# Changing a nanobody against a YbaB/EbfC family protein

The target is a YbaB/EbfC DNA-binding family protein from Mycobacteriaceae.

Target sequence: MNPRLDEQRDLTVALNEQIASLSVTVSAPDGSVSVQVNGWGAITGLELGDRAYRRGAEALAVQIVDVAQAAAKVVAERQAFLLNEFAERAARLRDKPE

Starting nanobody, numbered sequentially along its chain: DVQLVESGGGLVQPGGSLRLSCAASGFTLRDYSMGWFRQAPGKEREFIGAISRNFGFLYYADSEQGRFTISRDNSKNTLYLQMNSLRPEDTAVYYCAKRKGLGGLSVNPEMYDYWGQGTLVTVSS

Modelled complex:
Amino acid sequence: MNPRLDEQRDLTVALNEQIASLSVTVSAPDGSVSVQVNGWGAITGLELGDRAYRRGAEALAVQIVDVAQAAAKVVAERQAFLLNEFAERAARLRDKPE
Amino acid sequence: DVQLVESGGGLVQPGGSLRLSCAASGFTLRDYSMGWFRQAPGKEREFIGAISRNFGFLYYADSEQGRFTISRDNSKNTLYLQMNSLRPEDTAVYYCAKRKGLGGLSVNPEMYDYWGQGTLVTVSS
């Protein structure tokens, strides 16, 4: 059993769990569309308000895509922060004196 | 000359509400993503929420879920933060900020190039 390999594996598991628990919701200002994405950028929720139905199906579809893309960009920023934090922790484990 | 001027801060009791304004000059507010941040004494600036350029998509920090609402009035070139159910831990100086370039929603204060001077919100009995 190699304790340093176990510590690095535990750190990787923790990173993956934090990414999996990310949830980002982005909304149109009039309440017409709200899209939720997870830490991998997949859509996990969609809410349509009363105003969603006023524009016709084509315009609504474009808006949903635009809101989802905005949410995915926020997730990417949050994920990059977590990756940098864990990279610093992993570096400290390699350099730790014993 | 780009300027942002926050106003509407003050003393409010816990459970109260307050609406902050951010008057923009020197640029068209709608053309840029905007953010709201706050800074409590001795702490780093904390992201509250943002509104994207043009279509005005909204994103809020998880900790402020449901209590705060960002809006803008493009005819007045003014951004708003409606704060409800205020708590003592909301006591801080509140800042609005303009996104660098044509970038979208960002939680990172380094992505913002112009900041207001701030307006103080105190939540106390």
């Amino acid at each position: 059993m190699n304790p340093r390999l176990d510590e690095q594996r535990d750190l990787t598991v923790a990173l993956n769990e934090q990414i999996a628990s990310l949830s980002v919701t982005v909304s149109a200002p009039d309440g017409s569309v709200s899209v939720q994405v997870n830490g991998w950028g997949a859509i996990t929720g969609l809410e349509l308000g009363d105003r969603a139905y006023r524009r016709g199906a084509e315009a609504l579809a474009v808006q949903i895509v635009d809101v989802a893309q905005a949410a995915a960009k926020v997730v990417a920023e949050r994920q990059a922060f977590l990756l940098n934090e864990f990279a610093e922790r992993a570096a400290r484990l390699r350099d730790k004196p014993e | 000359d780009v300027q942002l001027v926050e106003s509407g801060g003050g003393l409010v009791q816990p459970g109260g509400s307050l609406r902050l304004s951010c008057a923009a000059s020197g640029f068209t507010l709608r053309d840029y993503s905007m953010g709201w941040f706050r800074q409590a004494p001795g702490k780093e600036r904390e992201f509250i929420g943002a509104i994207s350029r043009n279509f005005g998509f909204l994103y809020y920090a998880d900790s402020e879920q449901g209590r705060f609402t960002i809006s803008r009035d493009n005819s007045k070139n003014t951004l708003y933060l409606q704060m409800n159910s205020l708590r003592p831990e909301d006591t801080a100086v509140y800042y609005c900020a303009k996104r660098k370039g044509l970038g979208g929603l960002s939680v990172n204060p380094e992505m913002y190039d112009y900041w207001g001077q701030g307006t103080l919100v105190t939540v106390s009995s």

All structures and binding effects described here are computed predictions, not measurements.

## Trial 1: V107D

Q: The starting nanobody is the first template, the design a trial alters and is compared with. Its V107, in CDR3, rests against target E77 and hydrogen-bonds to it through the backbone. What does aspartate do here?

A: Predicted binding is far weaker, and no reliable pose emerges. The new negative charge probably repels target E77.

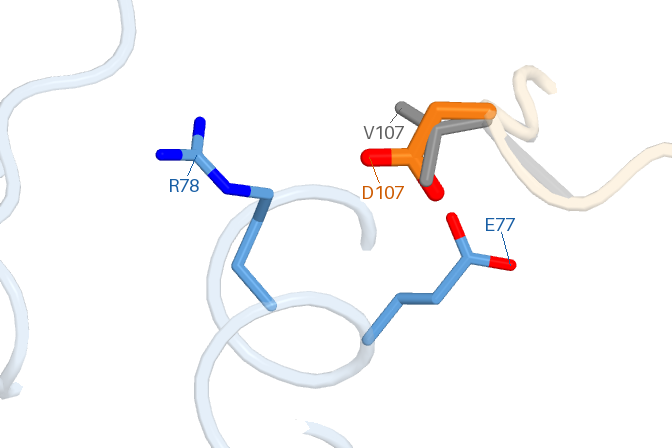
V107D overlaid on the template's pose near target E77 and R78, with the old side chain gray, the new one orange and target residues blue. The close-ups each come from a single predicted structure, whose polar contacts are dashed; only those that persist from model to model count as bonds in the text.

## Trial 2: L58V + L105E

Q: Binder L58, in CDR2, pairs its backbone with that of target S27 and touches P29. Binder L105 lies against target V26 and V74. How do valine and glutamate fare?

A: The variant ranks far worse and cannot be placed with confidence. Burying a charge among valines is a likely cost, though neither change is tested alone.

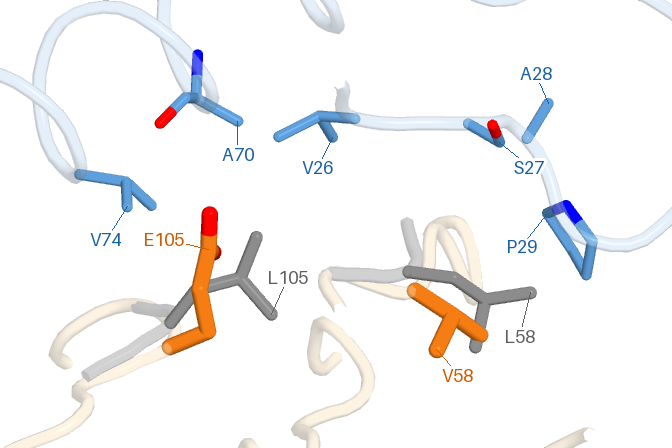
L58V + L105E on the template's pose, with target V26, S27, P29 and V74.

## Trial 3: F55I + L105W

Q: Binder F55 only grazes target P29 and D66. What if it becomes isoleucine while binder L105, against target V26 and V74, grows into tryptophan?

A: Predicted binding weakens greatly, leaving the pose uncertain. Tryptophan may be too bulky for the space that leucine fills.

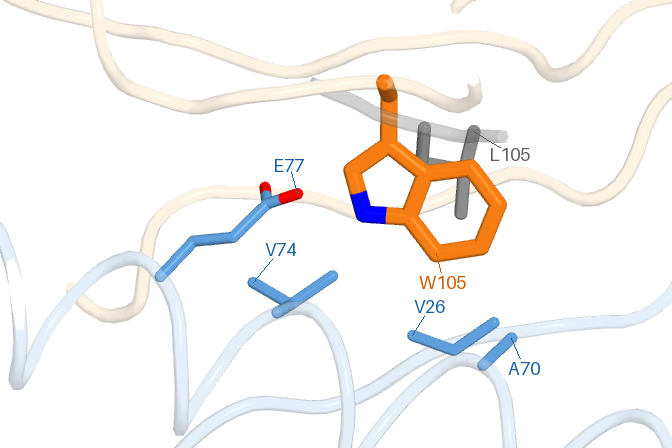
L105W beside target V26, A70, V74 and E77.

## Trial 4: F57I + N108Y

Q: Binder F57 nestles among target V26, A28, D66 and V67, while binder N108 brushes target E77. What follows from isoleucine and tyrosine?

A: This pair ranks far worse, with no dependable contacts to inspect. Isoleucine branches close to the backbone and may not reach where the ring does.

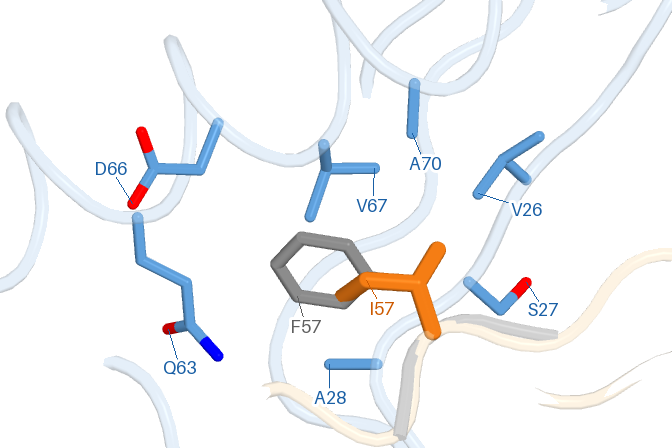
F57I on the template's pose, among target V26, A28, D66 and V67.

## Trial 5: F57W + N108G

Q: Suppose binder F57 gets a larger ring against target V26, A28, D66 and V67, and binder N108 loses the side chain beside target E77. What happens?

A: The design ranks worse, and its placement is unclear. Tryptophan might fit the hydrophobic patch awkwardly, or glycine might loosen CDR3.

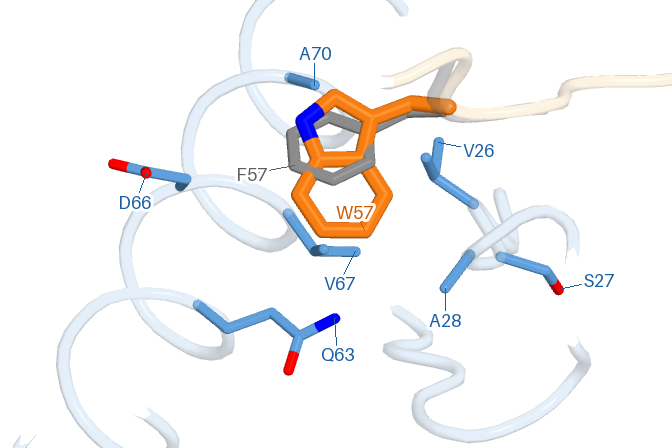
F57W with target V26, A28, D66 and V67.

## Trial 6: V107R

Q: Binder V107 touches the negatively charged target E77 and offers it a backbone hydrogen bond. How does positively charged arginine compare?

A: Predicted binding is much weaker, without a trustworthy pose. Since aspartate also loses here, the position may need a compact, nonpolar side chain more than either charge.

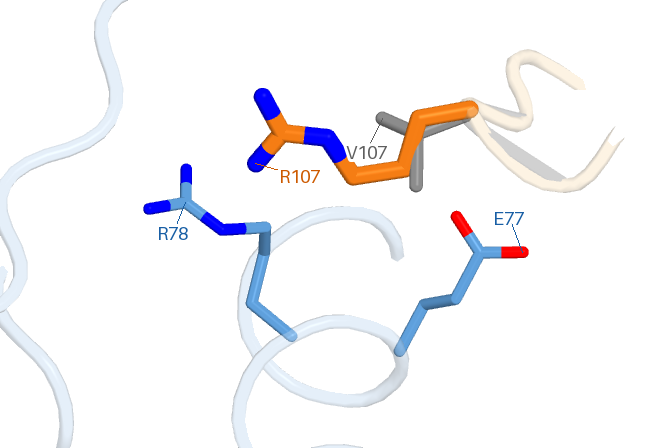
V107R on the template's pose, near target E77 and R78.

## Trial 7: F57A + V107H

Q: Alanine removes the binder's F57 ring from target V26, A28, D66 and V67, and histidine replaces binder V107 against target E77. Where does this rank?

A: It ranks far worse, and no clear binding mode appears. Alanine presumably leaves the hydrophobic patch uncovered, while histidine is another polar substitute for valine.

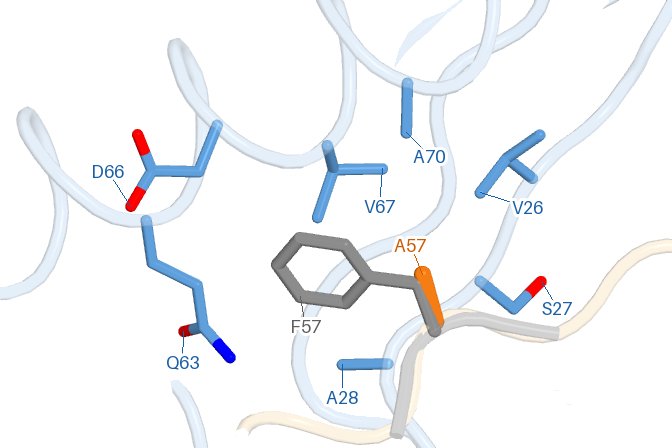
F57A on the template's pose, facing target V26, A28, D66 and V67.

## Trial 8: L58K + Y59L

Q: Binder L58 pairs with the backbone of target S27 and touches P29. Binder Y59 covers target V24, V26 and V74 and hydrogen-bonds to R78. What do lysine and leucine bring?

A: They bring far weaker predicted binding and an unresolved pose. Leucine has neither a ring nor a hydrogen-bonding side chain, which may matter, though lysine could share the blame.

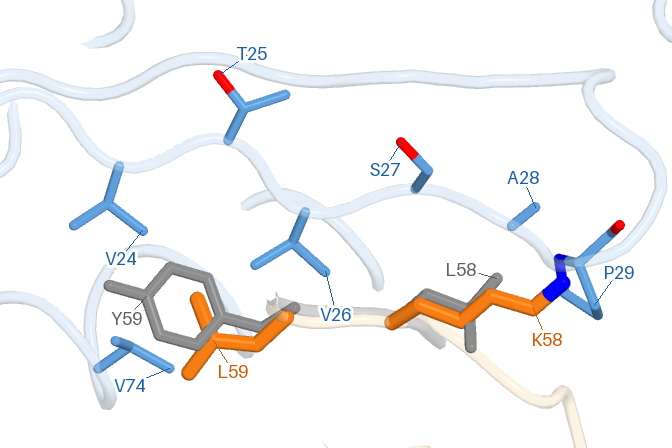
L58K + Y59L on the template's pose, with target V24, V26, S27, P29 and V74.

## Trial 9: F55W + L105V

Q: Binder F55, skimming target P29 and D66, gets larger, and binder L105, against target V26 and V74, gets shorter. What is the effect?

A: The variant ranks far worse and lacks a convincing pose. Valine may fall short of the target's surface. Leucine's size and nonpolar character both seem useful, although each replacement comes with a second change.

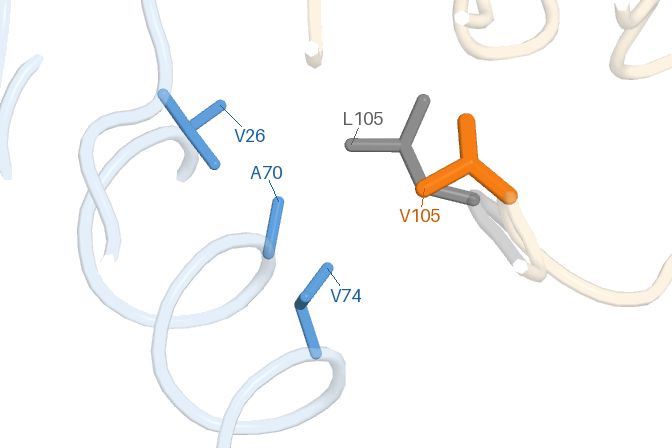
L105V on the template's pose, near target V26, A70 and V74.

## Trial 10: F55K

Q: Binder F55 makes only glancing contact with target P29 and D66. How does lysine do in its place?

A: Predicted binding is stronger, and this variant becomes the template. K55 forms a salt bridge with target D66. The gain probably comes from trading an underused hydrophobic ring for a complementary charge.

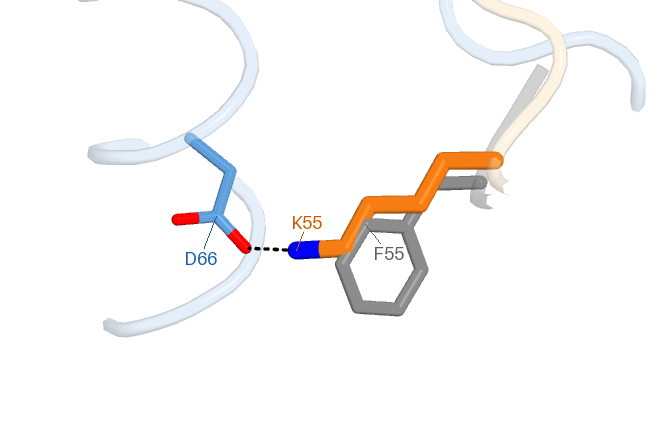
F55K beside target D66.

## Trial 11: L58V + S106Y

Q: Binder L58 shares a backbone hydrogen bond with target S27, and binder S106 hydrogen-bonds to target E77. What comes of valine and tyrosine?

A: The result ranks far worse, with no reliable placement. Tyrosine may be too long to reproduce serine's bond, but valine's share is unknown.

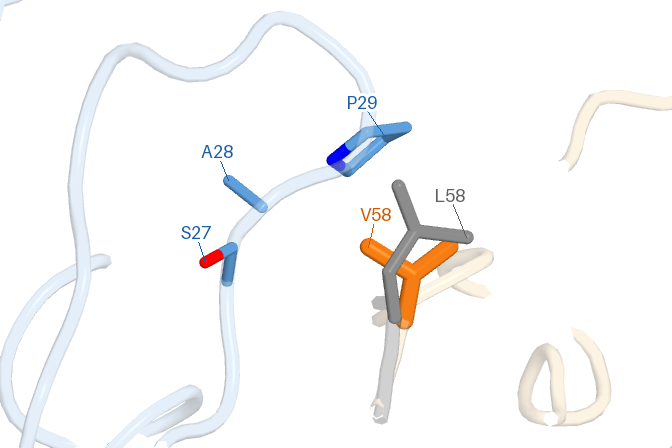
L58V with target S27, A28 and P29.

## Trial 12: N54R + Y59H

Q: Binder N54 has no lasting contact with the target. Binder Y59 lies over target V24, V26 and V74 and bonds to R78. How do arginine and histidine compare?

A: The pair ranks better, and both changes enter the template. H59 still touches target V24 and V74 and now hydrogen-bonds to the backbone of T25, while binder R54 finds no steady partner. Anchoring the target's strand is a plausible reason, though neither change is isolated.

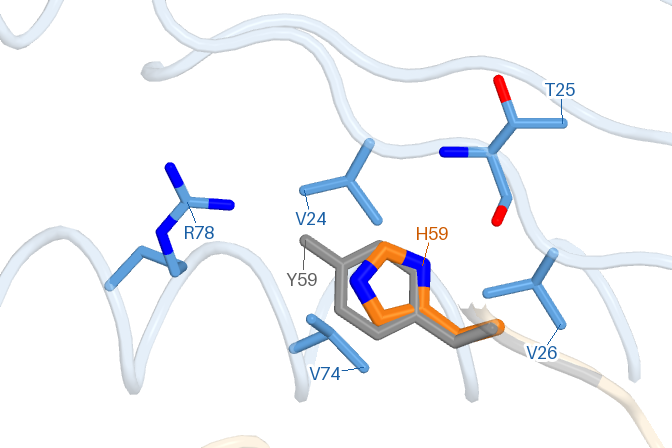
Y59H among target V24, T25, V26, V74 and R78.

## Trial 13: F57S + L58V

Q: Serine replaces binder F57 against target V26, A28, D66 and V67, and valine replaces binder L58, the backbone partner of target S27. Which way does the prediction move?

A: It moves to far weaker binding, and the pose becomes doubtful. A small polar serine seems poorly suited to covering the target's valines.

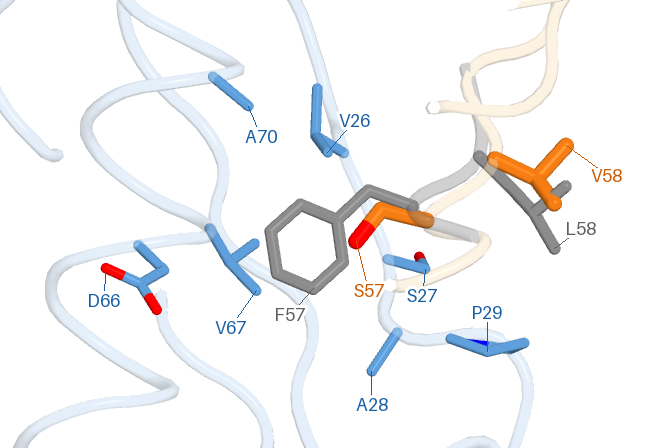
F57S + L58V on the template's pose, with target V26, S27, A28, D66 and V67.

## Trial 14: F57M + N108H

Q: Binder F57 still meets target V26, A28, D66 and V67, and binder N108 hardly reaches target E77. What about methionine and histidine?

A: Predicted binding strengthens, and the template takes both changes. M57 contacts target V26, D66, V67 and A70. H108 hydrogen-bonds to target E77 and leans on E77, R78 and F81.

Nearby, binder R99 gains a salt bridge with target E77, binder E110 meets target F81, and binder M111 meets target E77, while binder V107 loses its backbone bond. Flexible methionine may mold to the patch as histidine draws CDR3 along the helix, but their contributions cannot be separated.

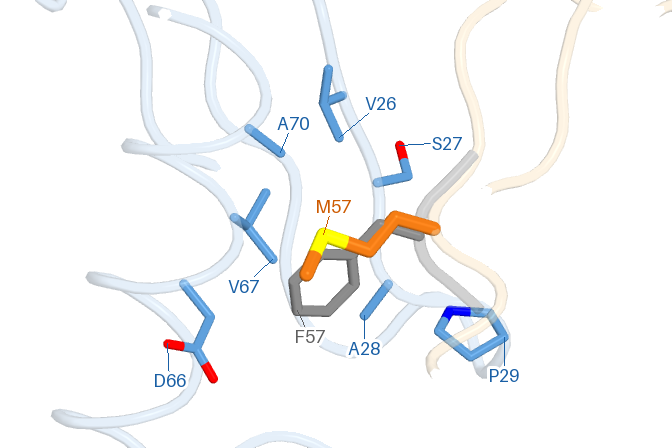
F57M among target V26, D66, V67 and A70.

## Trial 15: L58A + S106E

Q: Binder L58 bonds to target S27 through the backbone, and binder S106 bonds to target E77. How do alanine and glutamate perform?

A: They rank far worse. A58 keeps the backbone bond, but E106 puts a negative charge next to target E77, which loses its contacts with binder H108 and M111. Repulsion is the likeliest explanation.

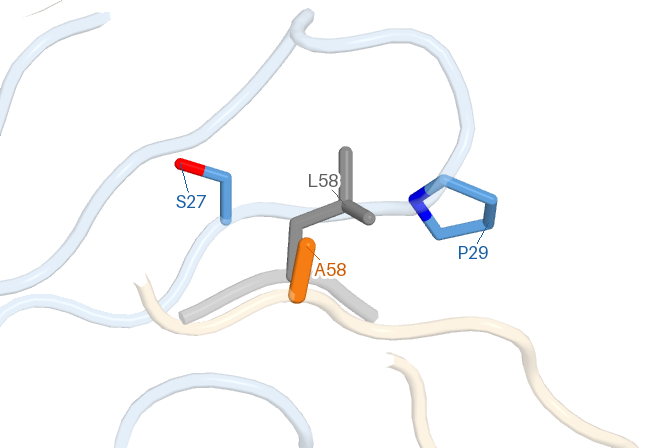
L58A beside target S27 and P29.

## Trial 16: M57R + M111K

Q: Binder M57 sits against target V26, D66, V67 and A70, and binder M111 against target E77 and F81. What if both become positively charged?

A: Predicted binding is far weaker, with no settled pose. Despite the acidic neighbors, both sites include nonpolar surface, where burying a charge is probably costly.

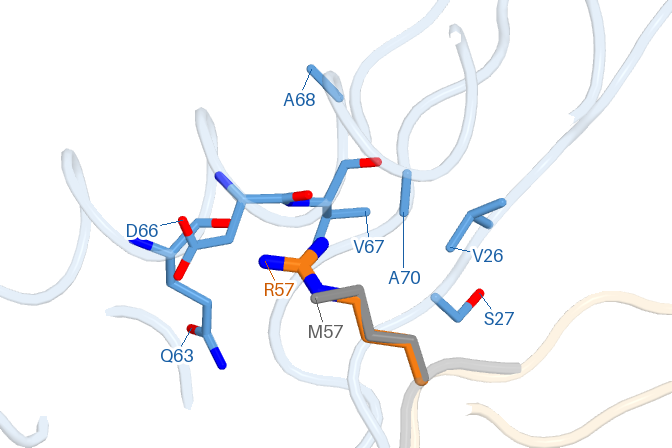
M57R on the template's pose, among target V26, D66, V67 and A70.

## Trial 17: G56E + S106N

Q: Binder G56 lightly touches target P29, and binder S106 hydrogen-bonds to target E77. What do glutamate and asparagine do?

A: The design ranks far worse, and no reliable contacts explain why. The CDR2 turn may need glycine's flexibility, or asparagine may crowd serine's site.

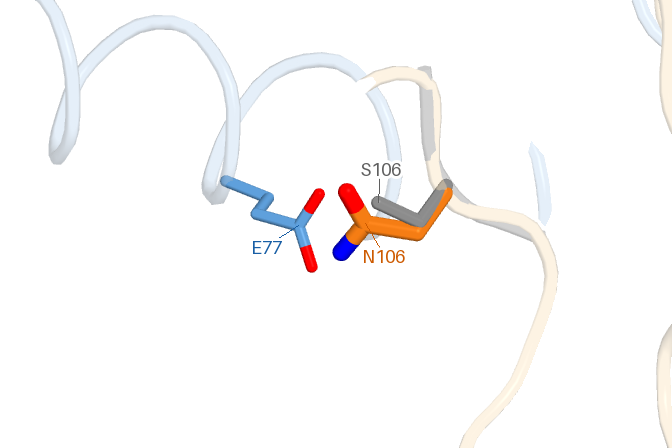
S106N on the template's pose, beside target E77.

## Trial 18: L58V + H59W

Q: Binder L58 pairs with the backbone of target S27. Binder H59 touches target V24 and bonds to the backbone of T25. How do valine and tryptophan rank?

A: They rank worse, so the template stands. V58 keeps the backbone bond and presses against target S27. W59 contacts target V24, V74 and R78 but lacks the T25 bond, and binder H108 loses its bond to target E77. The added bulk apparently does not repay those losses.

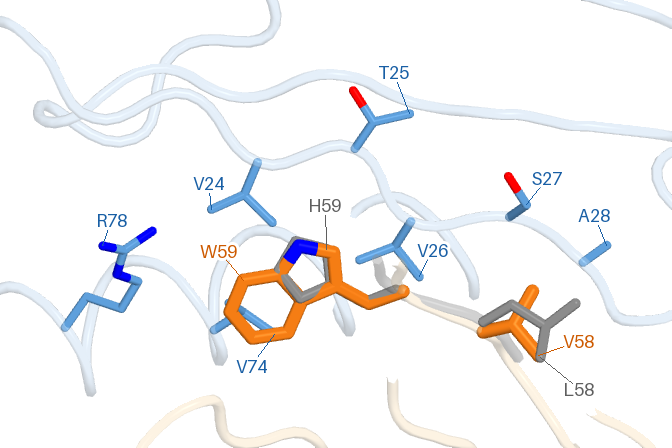
L58V + H59W with target V24, T25, S27, V74 and R78.

## The resulting design: N54R + F55K + F57M + Y59H + N108H

The best design overall comes from trial 14. It ranks far better than the start, and its interface is predicted with confidence.

Final sequence: DVQLVESGGGLVQPGGSLRLSCAASGFTLRDYSMGWFRQAPGKEREFIGAISRRKGMLHYADSEQGRFTISRDNSKNTLYLQMNSLRPEDTAVYYCAKRKGLGGLSVHPEMYDYWGQGTLVTVSS

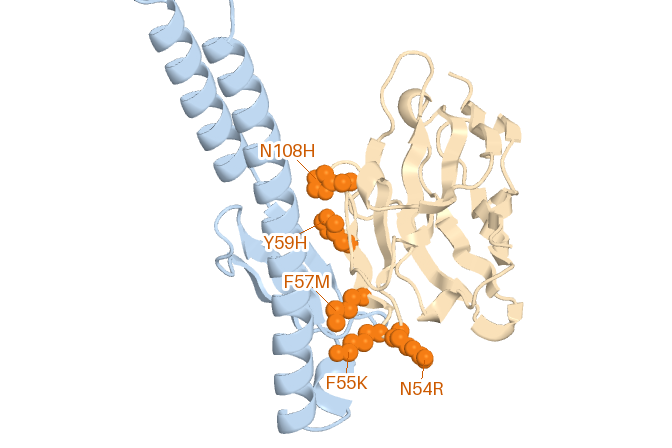
The final complex, with the target pale blue, the binder pale orange and side chains that differ from the start as orange spheres.

## What this target wants from a binder

The predictions favor a CDR2 that follows the target's strand, with binder L58 and H59 bonding to the backbone of target S27 and T25. They favor sizable nonpolar side chains between strand and helix: methionine or phenylalanine at binder position 57, and leucine at 105. At the rim, binder K55 complements target D66.

In CDR3, the favored design surrounds target E77 with positive or hydrogen-bonding partners, namely binder R99, S106 and H108. A compact binder V107 rests on target R78, while binder H108, E110 and M111 cover target F81.

The predictions disfavor acids at binder positions 106 and 107, arginine at 107, charges at 57 or 105, a small side chain at 57, and resizing L105. Most of these lessons rest on paired changes, so those tested alone, at 55 and 107, are the firmest.